Biochemist: The target is a structural protein from Lightbulbvirus.

Target sequence: MSNTDNCKQTNIPETDNTALECPIFLQDTCVIVKDGQPFILSDSNISLTEYNEKLIEKLVEFNQKITLLENSNPELMDFSFSIQETTLALLVSDNIVASIDLQSLITGGVTEAKEVFIAVGGETTLTLSNNALSTTVNQVSIEGIVQLEGSSNDYSLTNNIVYFSDPLESGEIVQVIYKY

Starting minibinder: GVEEIKEELRKAFKEVRLQFRRLAKAYREKGTPEAAEARKKLIAKYNIYLAIHLTVMNMLDNGHPLGERMARKSIKLFRKEAEKLKAKIKEVLS

Predicted starting complex, target first:
Amino acid sequence: MSNTDNCKQTNIPETDNTALECPIFLQDTCVIVKDGQPFILSDSNISLTEYNEKLIEKLVEFNQKITLLENSNPELMDFSFSIQETTLALLVSDNIVASIDLQSLITGGVTEAKEVFIAVGGETTLTLSNNALSTTVNQVSIEGIVQLEGSSNDYSLTNNIVYFSDPLESGEIVQVIYKY
Amino acid sequence: GVEEIKEELRKAFKEVRLQFRRLAKAYREKGTPEAAEARKKLIAKYNIYLAIHLTVMNMLDNGHPLGERMARKSIKLFRKEAEKLKAKIKEVLS
Repeated sequence: MSNTDNCKQTNIPETDNTALECPIFLQDTCVIVKDGQPFILSDSNISLTEYNEKLIEKLVEFNQKITLLENSNPELMDFSFSIQETTLALLVSDNIVASIDLQSLITGGVTEAKEVFIAVGGETTLTLSNNALSTTVNQVSIEGIVQLEGSSNDYSLTNNIVYFSDPLESGEIVQVIYKY
Repeated sequence: GVEEIKEELRKAFKEVRLQFRRLAKAYREKGTPEAAEARKKLIAKYNIYLAIHLTVMNMLDNGHPLGERMARKSIKLFRKEAEKLKAKIKEVLS
């Protein structure tokens, strides 16, 4: 069950809630896994946090069962797990007998962040709470005036730092919207 | 050349954008309903100037035959607007 009927109640202060047509991964509790997975006893429309907890519980259960089987039947020592990137597979004698693709659970895991700063004056950098994804669009505005990204323009954003070409002026309100 | 005109255009736009920032701040700090409405209209006007700048820069990047003419017109427009905004800032702060 989704405990995120109102995802804007996560501690992202002063955020505009206009971007929630698709769940935005701000927190695991705010991301909804639409289709359940019977294998891990996951219901549909639960938070990613709850889904991950059920997945971990099942993995722990399987590991314990495999250990017990190995101890009681040496022939089962041919069992193994394989994790390649986002695929978890169980092998018996080098043959895949079961697998799940975890990538489908995290493909929509990009989170949009909005942060607001009040300039002291004279600073040329702002430090974000998260590392911004280098391949996604960000927006920086000063007093509602959209700034242009680029080394010949107004700012650049690398990891968690916004670098301004010119110092900020005292009291200016800066808003940074980015994805991580 | 084209790069010299692009740099002059960037400089002119950067100056007018700075004045838009300063006036927007002045309106916000004044705090009256009239100032809030004026700030909203100011930001809308800025977005038009931003669109002009981006369009003309794209024309210059692609070698559009009218790009240099439009850039020179835009430089004049931005400089004229920057002076108007400076005067308005003084008025709002007085």

Structural biologist: All structures and binding outcomes here are computed, not measured.

Biochemist: What happens with serine in place of Arg28 and tryptophan in place of Leu54 in the binder?

Structural biologist: Arg28 forms a salt bridge with target Glu143, hydrogen-bonds to the Gly171 backbone and rests against Ile173; Leu54 touches target Leu148. Predicted affinity decreases. The binder shifts, Ser28 only grazes Glu143, and Trp54 finds no lasting partner. Serine probably lacks the necessary reach and charge, though either substitution could be responsible.

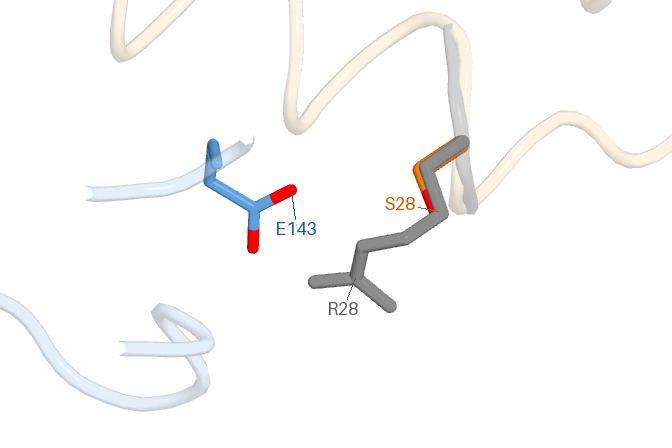
Serine in place of Arg28 near target Glu143, with the old side chain gray, the new orange and the target blue. These views use one predicted model apiece and draw its polar contacts as dashes; the discussion ignores those that don't recur across predictions.

Biochemist: And glutamine in place of Glu68?

Structural biologist: Glu68, on the third helix, has no stable target contact. Predicted affinity is essentially unchanged. Glutamine makes none either, so this charge seems dispensable.

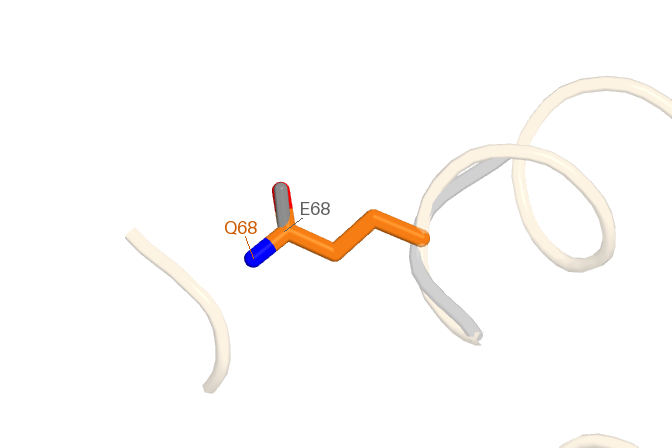
Glutamine in place of Glu68, with no target residue nearby.

Biochemist: What about phenylalanine in place of Arg17, with alanine in place of Arg28?

Structural biologist: Arg17, on the first helix, lies against target Ile145 and pairs with Asp154; Arg28 holds target Glu143. The pair is predicted to weaken binding sharply. No reliable placement emerges, plausibly because two salt bridges to an acidic surface disappear together.

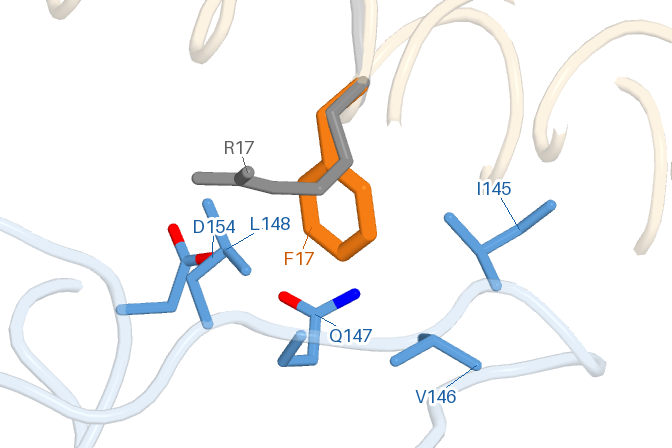
Phenylalanine in place of Arg17, with target Ile145, Val146, Gln147, Leu148 and Asp154.

Biochemist: Glutamate in place of Arg28, and leucine in place of Tyr46?

Structural biologist: Arg28 has its Glu143 bridge, while Tyr46, on the second helix, covers target Ile145 and Val146 and hydrogen-bonds to the latter's backbone. Predicted affinity decreases steeply, leaving the docking uncertain. Glutamate may repel Glu143, and leucine lacks tyrosine's hydroxyl; their effects cannot be separated.

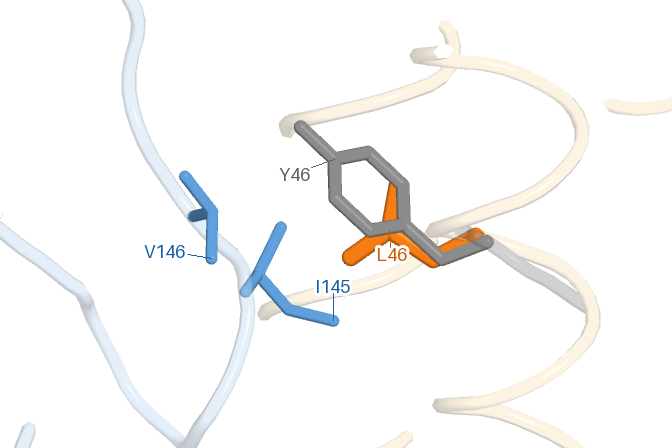
Leucine in place of Tyr46, with target Ile145 and Val146.

Biochemist: How does valine in place of Arg28 fare alongside phenylalanine in place of Leu50?

Structural biologist: Arg28 reaches target Glu143, Gly171 and Ile173, and Leu50 nestles against target Val146 and Leu148. This candidate is predicted to weaken binding greatly, with no dependable arrangement. Valine cannot supply arginine's polar bonds, and phenylalanine might crowd the hydrophobic patch.

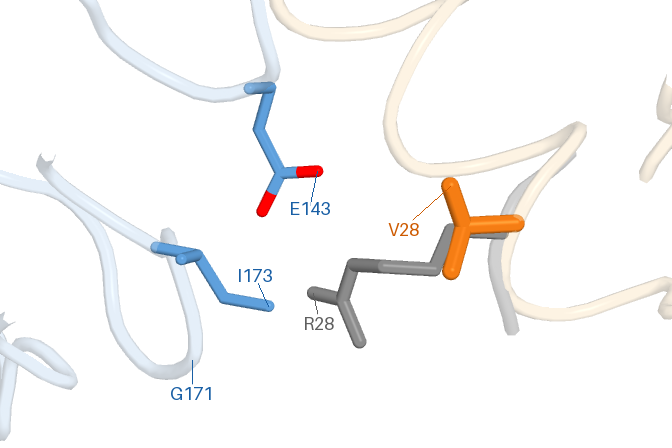
Valine in place of Arg28, with target Glu143, Gly171 and Ile173.

Biochemist: Suppose we put asparagine in place of Arg21 and tyrosine in place of Ala24?

Structural biologist: Arg21 leans on target Ile142 and Ile145 and pairs with Glu172; Ala24 just brushes target Glu143. There is a large decrease in predicted affinity. The complex is poorly defined, perhaps because asparagine is short and neutral, or because tyrosine lacks room.

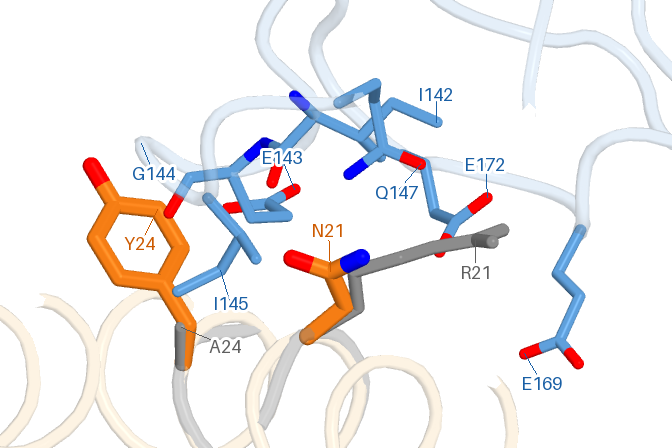
Asparagine in place of Arg21 and tyrosine in place of Ala24, amid target residues including Ile142, Glu143, Ile145 and Glu172.

Biochemist: What does histidine in place of Leu54 do?

Structural biologist: Leu54, on the second helix, touches target Leu148. Predicted affinity increases, and this candidate becomes the incumbent. His54 itself has no steady target contact. Binder Arg17 moves from target Ile145 to Leu148, Arg21 adds packing against Glu172, and Leu50 loses Leu148. The benefit may be indirect, through how the helices settle.

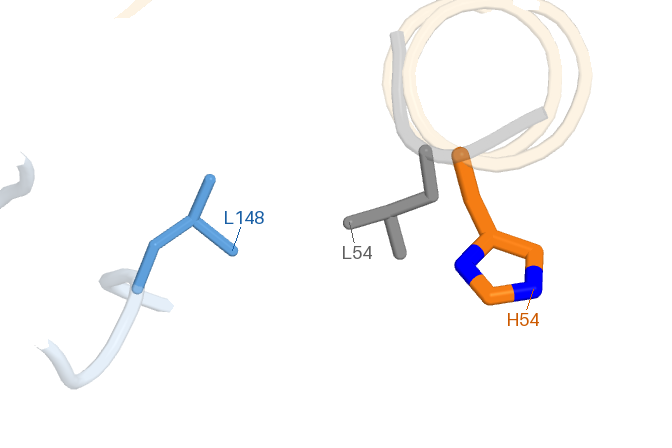
Histidine in place of Leu54, with target Leu148.

Biochemist: And phenylalanine in place of Arg21, with leucine in place of Ala24?

Structural biologist: In the incumbent, Arg21 contacts target Ile142, Ile145 and Glu172, and Ala24 sits against target Glu143. These are predicted to weaken binding severely, and no trustworthy pose results. Again a salt bridge goes while position 24 grows, so lost charge and crowding both remain possible causes.

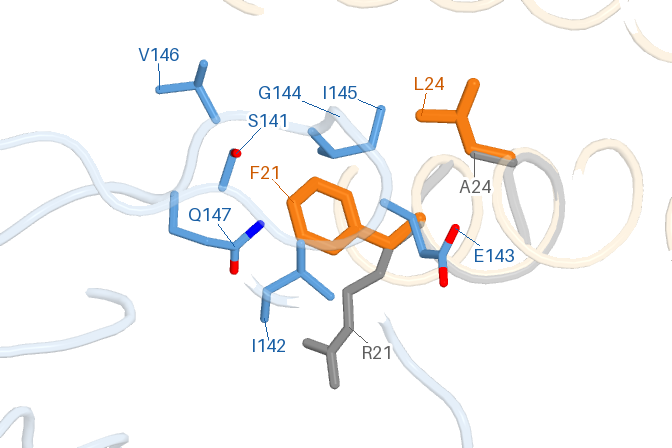
Phenylalanine in place of Arg21 and leucine in place of Ala24, beside target Ser141 through Gln147.

Biochemist: What about tyrosine in place of Lys14?

Structural biologist: Lys14, on the first helix, forms a salt bridge with target Asp166. Predicted affinity decreases. Tyrosine hydrogen-bonds to that aspartate and binder Arg17 regains target Ile145, but a neutral hydrogen bond apparently cannot replace the charge pair.

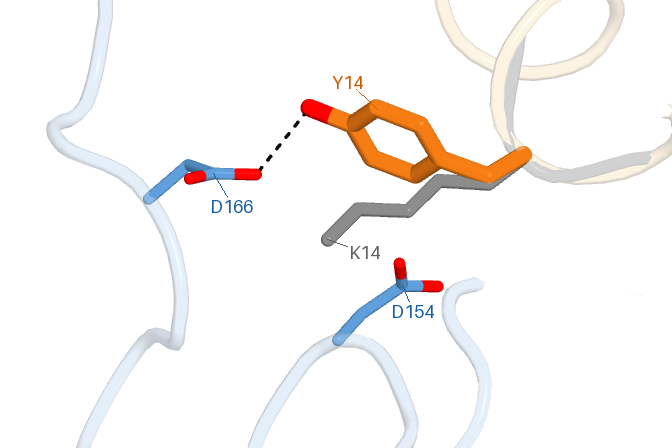
Tyrosine in place of Lys14, with target Asp154 and Asp166.

Biochemist: Glutamate in place of Leu66, together with lysine in place of Ala82?

Structural biologist: Both sit on the third helix without persistent target contacts. The combination is predicted to strengthen binding and joins His54 in the new incumbent. Neither new side chain engages the target, although binder Leu50 recovers target Leu148. The contacts do not clearly explain the gain, and neither substitution can be credited alone.

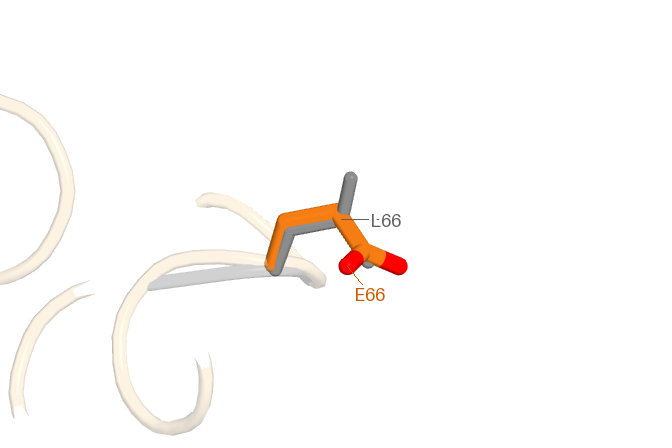
Glutamate in place of Leu66, with no target residue nearby.

Biochemist: What if we now put leucine in place of His54?

Structural biologist: His54 has no regular target partner. With the reversal, predicted affinity decreases. Leucine touches target Leu148 again, but the binder shifts, picking up target Phe79, Phe81 and Leu90. Binder Lys14 and Lys25 lose backbone hydrogen bonds to target Asn153 and Ser170, and Arg17 leaves Leu148. The added hydrophobic contacts seemingly fail to compensate.

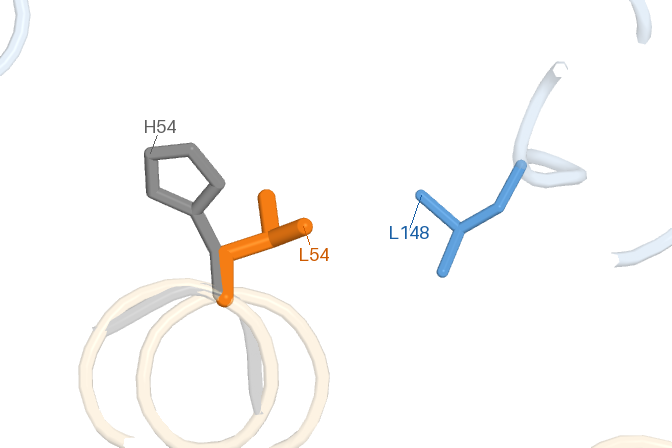
Leucine in place of His54, with target Leu148.

Biochemist: How about glutamate in place of Asn58?

Structural biologist: Asn58, on the second helix, makes no consistent target contact. Predicted affinity holds about level, and the incumbent stays. Glutamate also finds no partner, which probably explains the indifference.

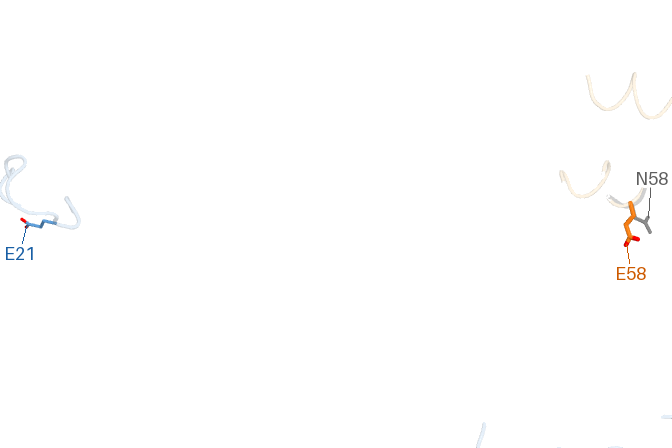
Glutamate in place of Asn58, with target Glu21.

Biochemist: And alanine in place of Lys90?

Structural biologist: Lys90 lies on the third helix, away from the target. Little changes in predicted affinity. Alanine is equally uninvolved, and binder Leu50 loses target Leu148 without evident cost.

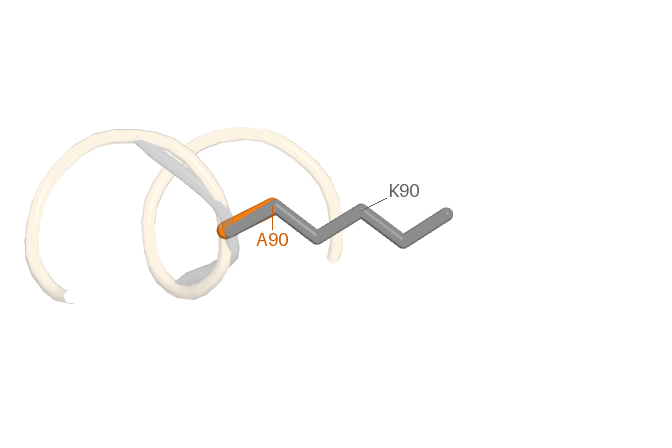
Alanine in place of Lys90, with no target residue nearby.

Biochemist: Serine in place of Gly1, along with alanine in place of Lys90?

Structural biologist: Neither original residue engages the target. Predicted affinity stays much the same, so neither substitution is kept. The new residues also remain outside the interface, suggesting tolerant ends.

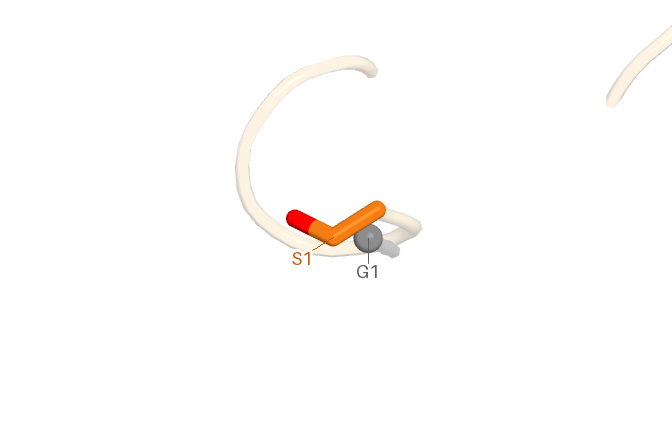
Serine in place of Gly1, with no target residue nearby.

Biochemist: What about leucine in place of His54, combined with glutamate in place of Asn58?

Structural biologist: Neither His54 nor Asn58 steadily touches the target. Together the substitutions are predicted to weaken binding. Leucine meets target Leu148, Glu58 stays unpartnered, and the backbone bonds to target Asn153 and Ser170 vanish again. The single substitutions point to leucine as the likely cause.

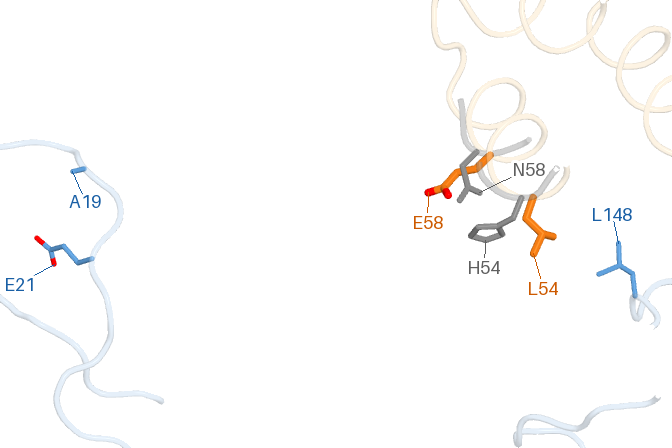
Leucine in place of His54 and glutamate in place of Asn58, with target Ala19, Glu21 and Leu148.

Biochemist: Which design comes out best?

Structural biologist: The incumbent carrying His54, Glu66 and Lys82, with a confidently modelled interface and predicted affinity far above the start: GVEEIKEELRKAFKEVRLQFRRLAKAYREKGTPEAAEARKKLIAKYNIYLAIHHTVMNMLDNGHPEGERMARKSIKLFRKEKEKLKAKIKEVLS

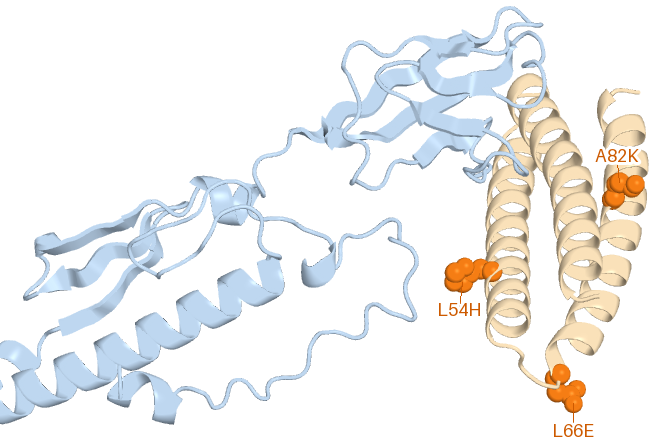
The final complex, with the target pale blue, the binder pale orange and the substituted side chains as orange spheres.

Biochemist: So what does this target want?

Structural biologist: The predictions favor long, positive side chains facing its acidic residues: binder Lys14 with target Asp166, Arg17 with Asp154, Arg21 with Glu172, Arg22 with Glu169, and Arg28 and Arg39 with Glu143. Binder Lys14, Lys25, Arg28, Arg39 and Tyr46 also hydrogen-bond to the target's backbone. Hydrophobic Phe13, Phe20, Tyr46 and Leu50 on the binder cover the target's Ile145, Val146 and Leu148.

Away from direct contact, the predictions prefer histidine over leucine at binder position 54, and Glu66 with Lys82. They argue against removing the positive charges at 14, 17, 21 and 28 or enlarging Ala24, although among these only Lys14 is changed in isolation.